Biochemist: The target is an ABM domain-containing protein from Actinomycetes.

Target sequence: MLNVIATLTVKPECTDDFEAAVATARAAFLADEGCLRYDLQRVAKSEGDYVFIEAYDSKDALRRHGAMDEFAAMGQATKTFVTGPPVVTVMTPVGDQVDLAG

Starting binder: MEEQIEEIEKAVDEIAKSKGKATWFQLSYYKAFFIFVSSEEGLSEEDAEEIKKEAIRLLRKLKKKKNDPDIDEFIEEIREE

Folding the sequences together gives this model.
Amino acid sequence: MLNVIATLTVKPECTDDFEAAVATARAAFLADEGCLRYDLQRVAKSEGDYVFIEAYDSKDALRRHGAMDEFAAMGQATKTFVTGPPVVTVMTPVGDQVDLAG
Amino acid sequence: MEEQIEEIEKAVDEIAKSKGKATWFQLSYYKAFFIFVSSEEGLSEEDAEEIKKEAIRLLRKLKKKKNDPDIDEFIEEIREE
Repeated sequence: MLNVIATLTVKPECTDDFEAAVATARAAFLADEGCLRYDLQRVAKSEGDYVFIEAYDSKDALRRHGAMDEFAAMGQATKTFVTGPPVVTVMTPVGDQVDLAG
Repeated sequence: MEEQIEEIEKAVDEIAKSKGKATWFQLSYYKAFFIFVSSEEGLSEEDAEEIKKEAIRLLRKLKKKKNDPDIDEFIEEIREE
């Protein structure tokens, strides 16, 4: 299992449009069984700082996510909303993890 | 090492098949993926360097097909890793 965080900043006037574009794409991402989590977070007390919290069951699932047409489409739809490219970090779990029921 | 190179080849091939230009999001995710794959336990420094060289070679090939200037920046980031 791989965990991913992606951080970026959105222009304050574009946050509603950014959030809507992500929500539209999220349904497609979660249709892949290997995409276990794709959740957008707003940093507390920020006006445009966001973190994606993601989980994939394998390297193959992460690779497939990066190649999805829907992911590219989200990137195109949001390019003018963001101030720069996201910073992405891939992580593996250490020790026991909490099993969160949705 | 062969498994890591195969994973990189699959990633580049999948980008090449997608329609349109690679996005900042796609390239940022593939950068993180390449770093993760080249940093797996058991790889020597020489193996990691060979994986990096192969990634750069494949990305230059992709650039010819997609003509995307963001790929140039991605290649440079990998070289300086």

Structural biologist: All structures and binding effects here are computed predictions, not experimental measurements.

Biochemist: What does Lys21Pro + Asp70Glu do to the binder?

Structural biologist: The pair is predicted to be harmless, with no real gain. Binder loop residue 21 hydrogen-bonds to target Gln76 through its backbone, and proline preserves that bond. In helix 4, residue 70 loses only a glancing contact with target Lys79. The starting design remains the current lead.

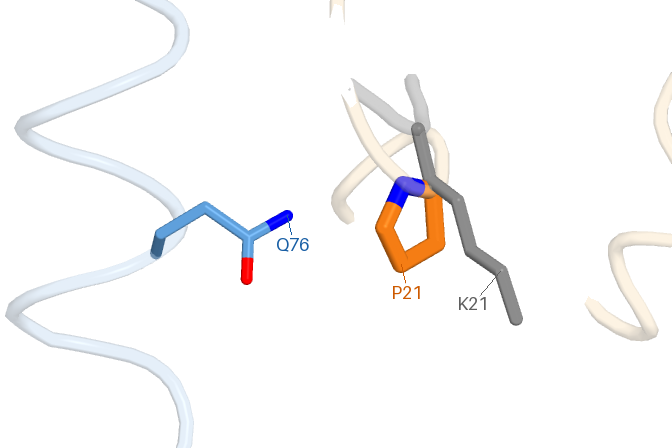
Lys21Pro beside target Gln76, with the old side chain gray, the new one orange and the target's residues blue. Throughout, dashed lines are the polar contacts of just the one model drawn; only those that persist from model to model count as bonds in the text.

Biochemist: And Trp24Phe + Gln26Ser, in helix 2?

Structural biologist: Predicted affinity is about the same. Phenylalanine keeps tryptophan's contacts with target Val82, Gly84 and Pro85, adding Lys79 and Pro86. The shorter serine gives up glutamine's hydrogen bond to the target's Gly66 backbone. Gain and loss may cancel, and neither replacement is kept.

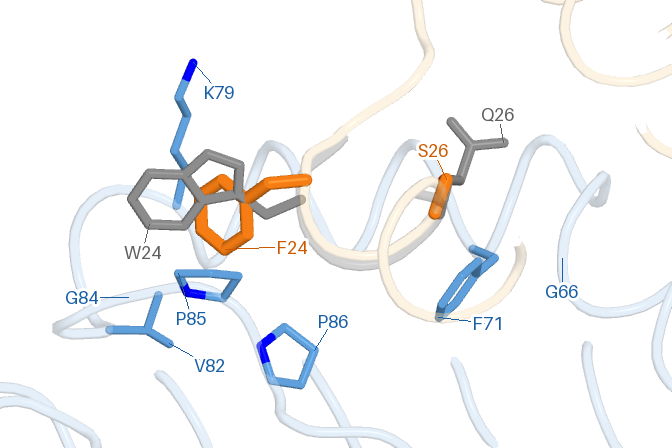
Trp24Phe + Gln26Ser among target Gly66, Phe71, Lys79, Val82 and Pro85.

Biochemist: What about Phe36Val + Leu43Val?

Structural biologist: This design is superior by the score and becomes the current lead. In helix 2, Val36 still meets target Leu2, Lys59 and Val90, though not Thr92, while loop residue 43 stays off the target. Binder Glu7 trades a salt bridge with target Arg63 for one with Lys59, and binder Lys19 gains a backbone hydrogen bond to target Asp69. A smaller hydrophobic side chain may let the helix settle differently, but neither replacement is tested alone.

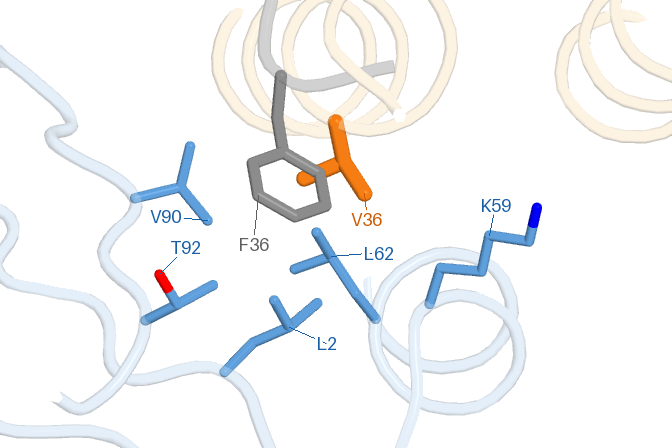
Phe36Val with target Leu2, Lys59, Leu62, Val90 and Thr92.

Biochemist: How does Glu7Val + Asp70Ile fare?

Structural biologist: It is predicted to bind more weakly. In the current lead, Glu7 in helix 1 forms a salt bridge with target Lys59, and binder Asp70 forms one with target Lys79. Hydrophobic side chains can supply neither, which probably explains the decline.

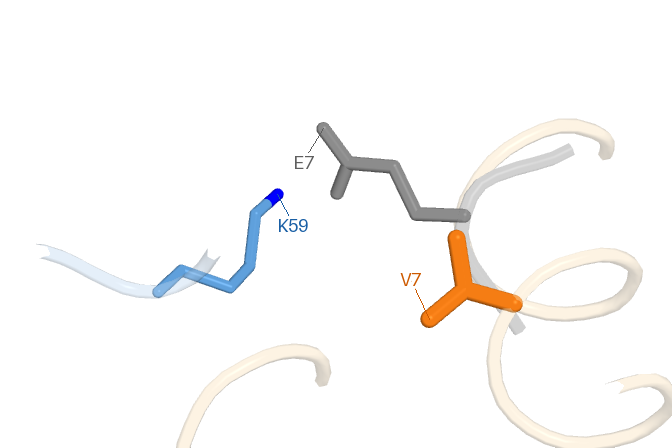
Glu7Val next to target Lys59.

Biochemist: What happens with Lys19Leu + Ala32Gly?

Structural biologist: Predicted affinity is far lower, and the binder cannot be placed reliably. Beforehand, its loop residue Lys19 bonds to target Asp69 and its Ala32 rests against target Val90. Glycine may destabilize helix 2, but there are no trustworthy new contacts to show which replacement matters.

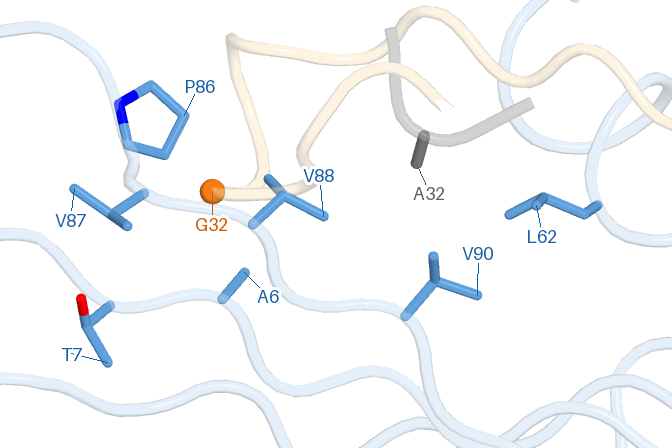
Ala32Gly laid onto the earlier design's pose, near target Ala6, Leu62, Val88 and Val90.

Biochemist: And Ser18Asp alone, in the loop after helix 1?

Structural biologist: That is predicted to be harmful. Serine grazes target Ala67, Asp69 and Ala72, whereas aspartate brushes only Ala72, and binder Lys19 loses its bond to target Asp69. Repulsion between the two aspartates is a plausible cause.

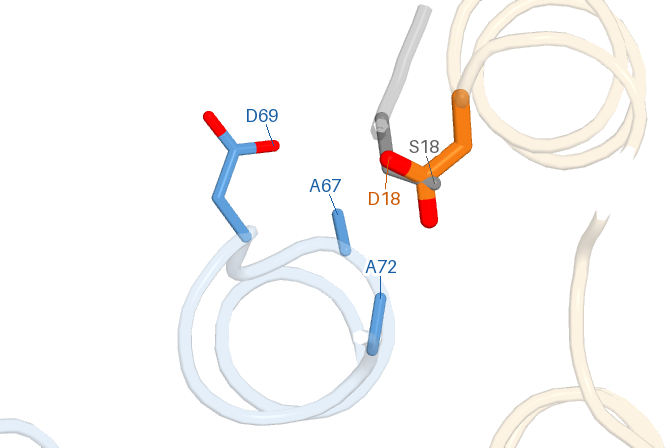
Ser18Asp with target Ala67, Asp69 and Ala72.

Biochemist: What does Phe25Arg do, in helix 2?

Structural biologist: The design is predicted to bind more tightly and becomes the current lead. Phenylalanine occupies a largely hydrophobic pocket of target Leu8, Phe71, Met74, Gly75 and Pro86. Arginine retains the target's Phe71, Met74 and Pro86, touches Phe52, hydrogen-bonds to Tyr38 and forms a salt bridge with Glu54. Burying a charge is usually costly, but here the long carbon chain seems to suit the pocket while the charged tip finds polar partners.

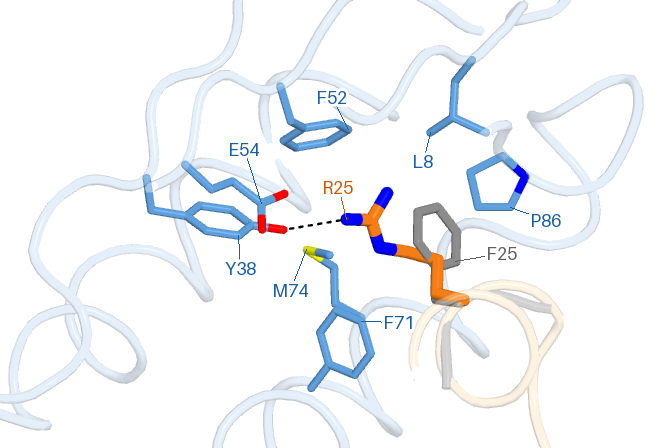
Phe25Arg among target Tyr38, Phe52, Glu54, Phe71 and Met74.

Biochemist: How about Glu40Tyr, in the loop after helix 2?

Structural biologist: It is far inferior by the score. Glutamate lies against target Lys59 and forms a salt bridge with it, while tyrosine finds no lasting contact. Losing the charge pair is probably part of the cost.

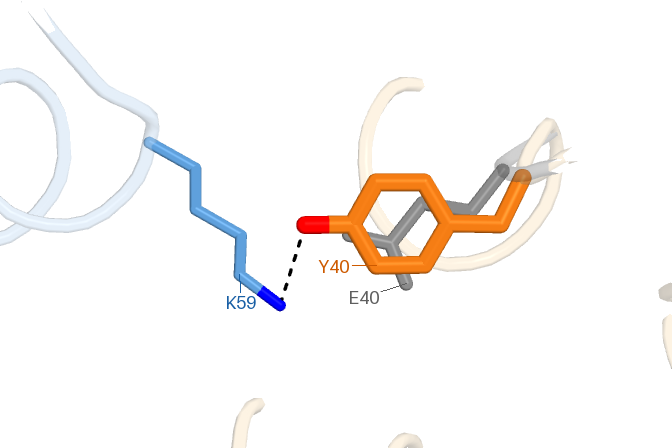
Glu40Tyr with target Lys59.

Biochemist: And Lys21Glu + Glu40Ala?

Structural biologist: Together they are predicted to be very harmful, and no dependable binding pose emerges. Alanine cannot form the salt bridge to target Lys59, and residue 21 reverses its charge near target Gln76. Their effects cannot be separated here.

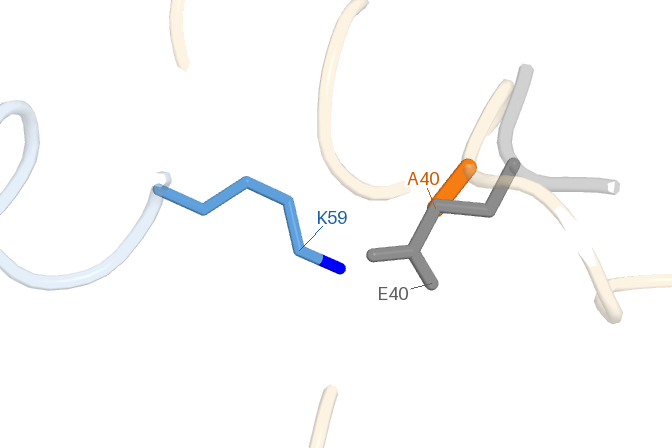
Glu40Ala shown with target Lys59.

Biochemist: What comes of Glu73Asp, in helix 4?

Structural biologist: Predicted affinity is lower. Glutamate only skims target Pro85, and aspartate loses that touch, which alone explains little. Elsewhere contacts shift both ways: binder Lys21 loses its bond to target Gln76, while binder Arg25 gains one to target Thr78.

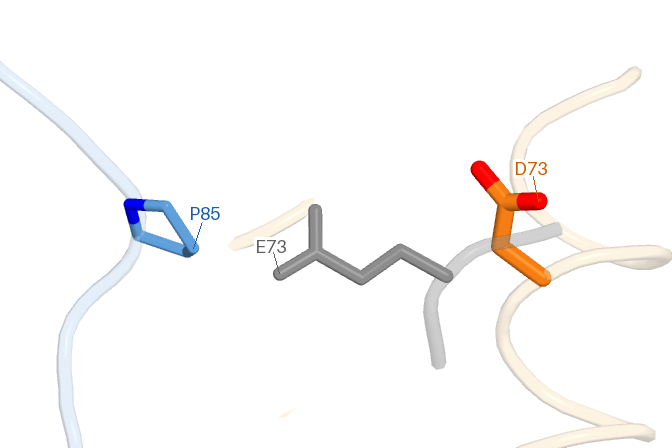
Glu73Asp near target Pro85.

Biochemist: And Glu73Ser + Phe74Met, in the same helix?

Structural biologist: This design is predicted to bind much more weakly. Binder Phe74 rests against target Pro85, and neither new residue holds a target contact. Aromatic rings pair well with proline, so losing the ring may matter, although position 73 could also contribute.

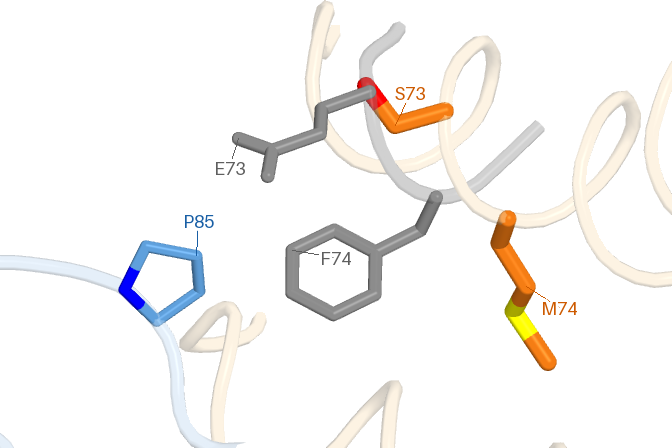
Glu73Ser + Phe74Met with target Pro85.

Biochemist: What about Arg25Val?

Structural biologist: It is far inferior by the score, with no reliable placement on the target. Valine is presumably too short to fill the pocket, and it cannot replace arginine's bonds to target Tyr38 and Glu54. Being hydrophobic appears insufficient here.

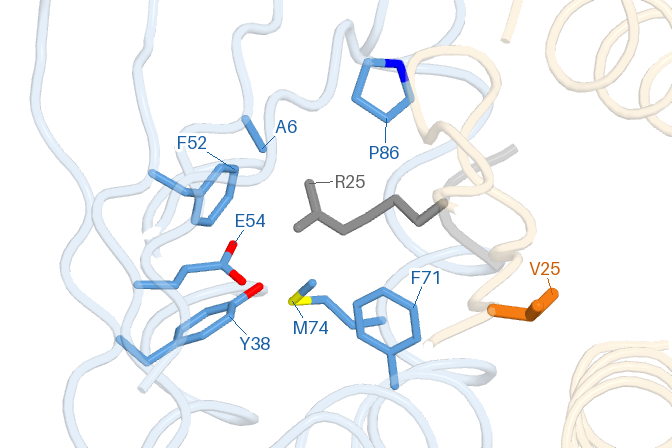
Arg25Val laid onto the earlier design's pose, among target Tyr38, Phe52, Glu54, Phe71 and Met74.

Biochemist: How does Ala11Val + Phe33Glu turn out?

Structural biologist: Predicted affinity is much lower. Ala11 in binder helix 1 sits against target Arg63, and Phe33 in helix 2 covers target Lys59 and Arg63. Valine loses its contact, and glutamate only grazes target Lys59 and Leu62. Despite the nearby positive charges, position 33 may need a nonpolar surface against those side chains' carbon stems.

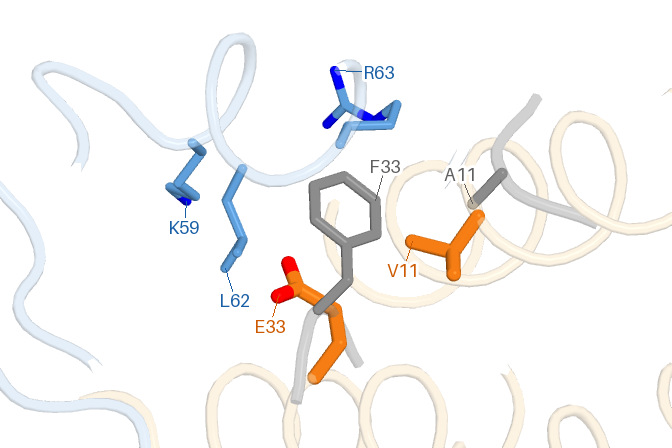
Ala11Val + Phe33Glu with target Lys59, Leu62 and Arg63.

Biochemist: And Lys10Trp + Val36Glu?

Structural biologist: The pair is predicted to be strongly harmful. Tryptophan in helix 1 removes a positive charge beside target Arg63 and adds contact with Ala67, but binder Glu14 loses its salt bridge to that arginine. Binder Glu36 keeps target Val90 and loses Leu2, suggesting that a charge suits this hydrophobic patch poorly. Either change could be responsible.

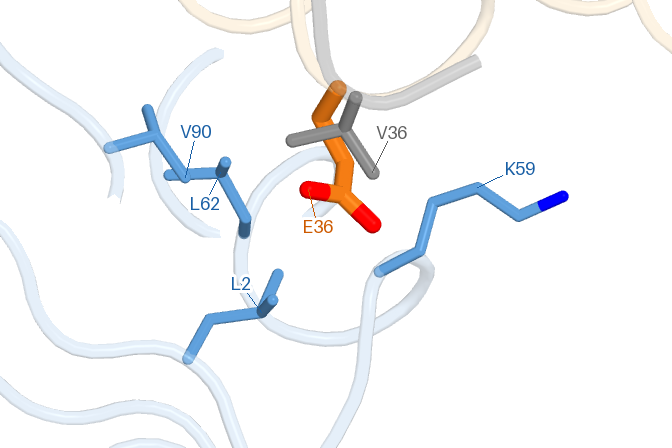
Val36Glu with target Leu2, Lys59, Leu62 and Val90.

Biochemist: What does Glu7Asp + Ser28Ala give?

Structural biologist: Predicted affinity is higher, and this becomes the current lead. Aspartate keeps the salt bridge to target Lys59, despite lying near target Asp60. In helix 2, alanine still touches target Pro86 but lacks serine's hydrogen bond to its backbone. Meanwhile binder Gln26 regains its bond to target Gly66, and the backbone of binder Lys19 bonds to target Gln76. Those gains may outweigh the loss, though neither replacement can be credited alone.

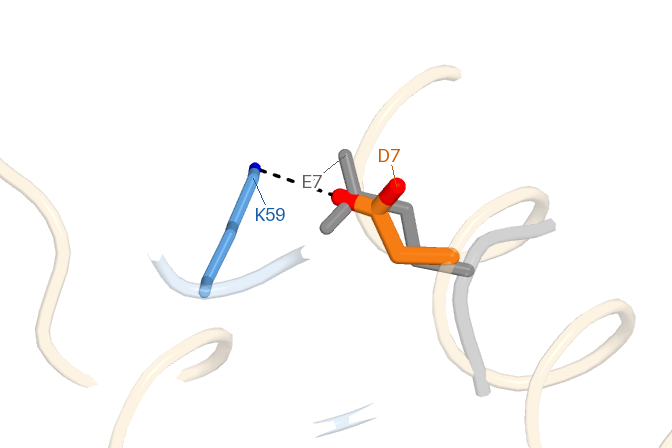
Glu7Asp beside target Lys59.

Biochemist: What about Glu40Ala by itself?

Structural biologist: It is predicted to bind more weakly than the current lead. Alanine loses all steady contact with target Lys59, and binder Arg25 also loses its bond to target Tyr38. Since tyrosine is unfavorable too, the negative charge at position 40 probably matters.

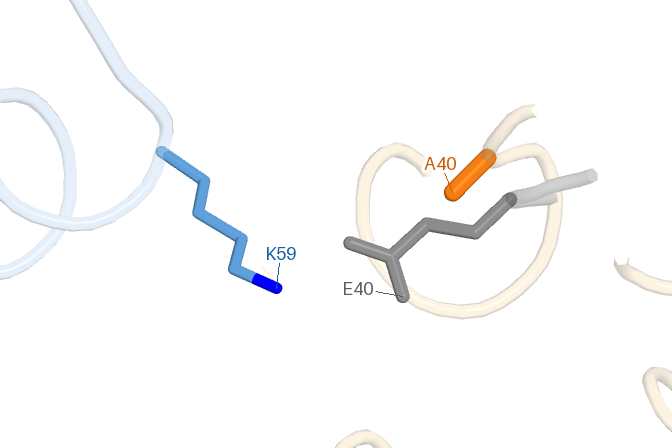
Glu40Ala and target Lys59 in close-up.

Biochemist: And Lys10Tyr + Tyr29Gln?

Structural biologist: That design is inferior by the score. Tyr29, midway along binder helix 2, hydrogen-bonds to target Glu54 and nestles among Leu62, His65, Phe71 and Val88. Glutamine bonds to the target's Leu62 backbone and touches Gly66 and Phe71, apparently a poor exchange for the ring. Binder Tyr10 still meets target Arg63, but binder Ala11 and Glu14 no longer rest against it, which may add to the cost.

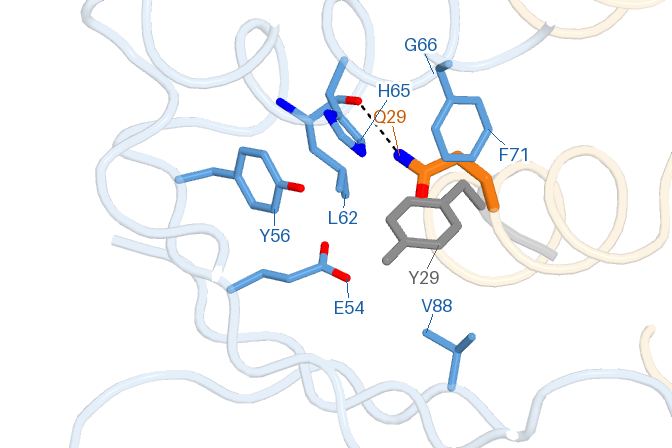
Tyr29Gln among target Glu54, Leu62, His65, Gly66, Phe71 and Val88.

Biochemist: How does Lys10Glu + Gly20Ser do?

Structural biologist: Predicted affinity is far lower, even though glutamate turns a like-charge pairing with target Arg63 into a salt bridge. Serine loses glycine's faint contact with target Gln76, and binder Lys19 and Lys21 both lose their backbone bonds to it. The loop may need a shape that glycine adopts more easily, though the paired replacements leave that uncertain.

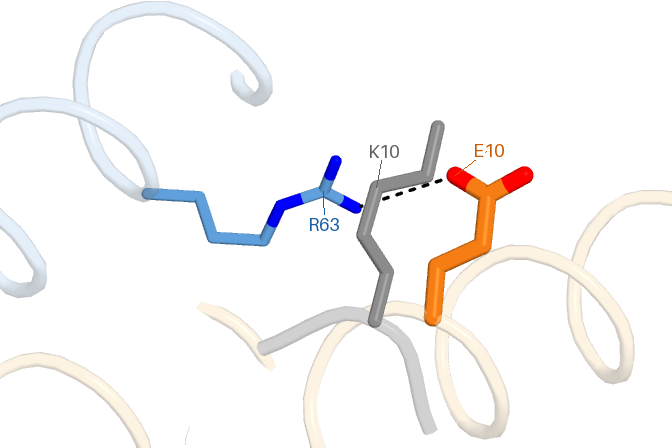
Lys10Glu beside target Arg63.

Biochemist: What happens with Arg25Thr + Phe33Leu?

Structural biologist: This is predicted to be harmful. Threonine keeps only target Phe71, losing Tyr38, Phe52 and Met74. Leucine retains target Arg63 but not Lys59. Both smaller side chains cover less of the target, which likely accounts for the decline.

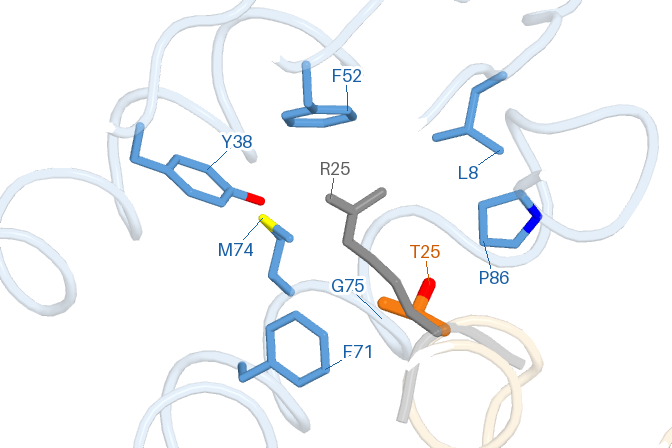
Arg25Thr with target Tyr38, Phe52, Phe71 and Met74.

Biochemist: Which design is best overall?

Structural biologist: The one carrying Glu7Asp + Phe25Arg + Ser28Ala + Phe36Val + Leu43Val. It is far superior to the start by the score, and its interface is predicted with confidence.

Final binder: MEEQIEDIEKAVDEIAKSKGKATWRQLAYYKAFFIVVSSEEGVSEEDAEEIKKEAIRLLRKLKKKKNDPDIDEFIEEIREE

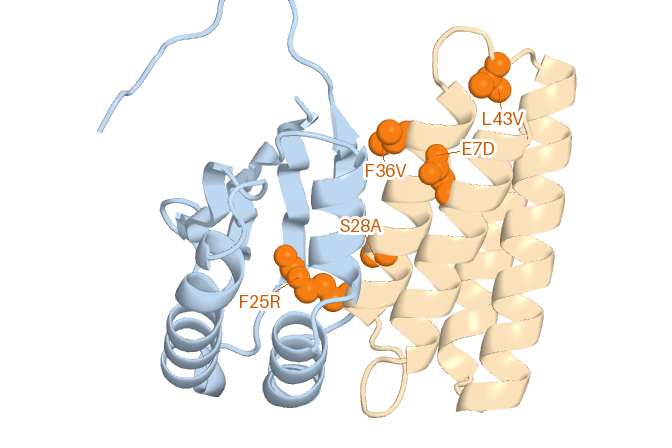
The whole final complex, with the target pale blue, the binder pale orange and side chains that differ from the start as orange spheres.

Biochemist: So what does this target want from a binder?

Structural biologist: The predictions favor an interface centered on binder helix 2. Position 25 prefers arginine, which reaches past target Phe71 and Met74 to polar partners such as Tyr38, and is the only improvement isolated by a single replacement. Mostly paired changes suggest keeping aromatic rings at binder positions 24, 29 and 33, and at 74 in helix 4, with alanine acceptable at 28 and a compact hydrophobic residue at 36.

Around that core, they favor acidic binder residues facing the target's positive charges: positions 7 and 40 for Lys59, 14 for Arg63 and 70 for Lys79. They also favor preserving the binder's Gly20 loop and its backbone bonds to target Gln76.

They disfavor short side chains at 25, removing those salt bridges, and an acid at 18 near target Asp69. Designs with glutamate at 33 or 36, glycine at 32 or a replacement for Glu73 also fare poorly. Added charge appears useful only where it finds a partner and leaves the surrounding packing and backbone bonds largely intact.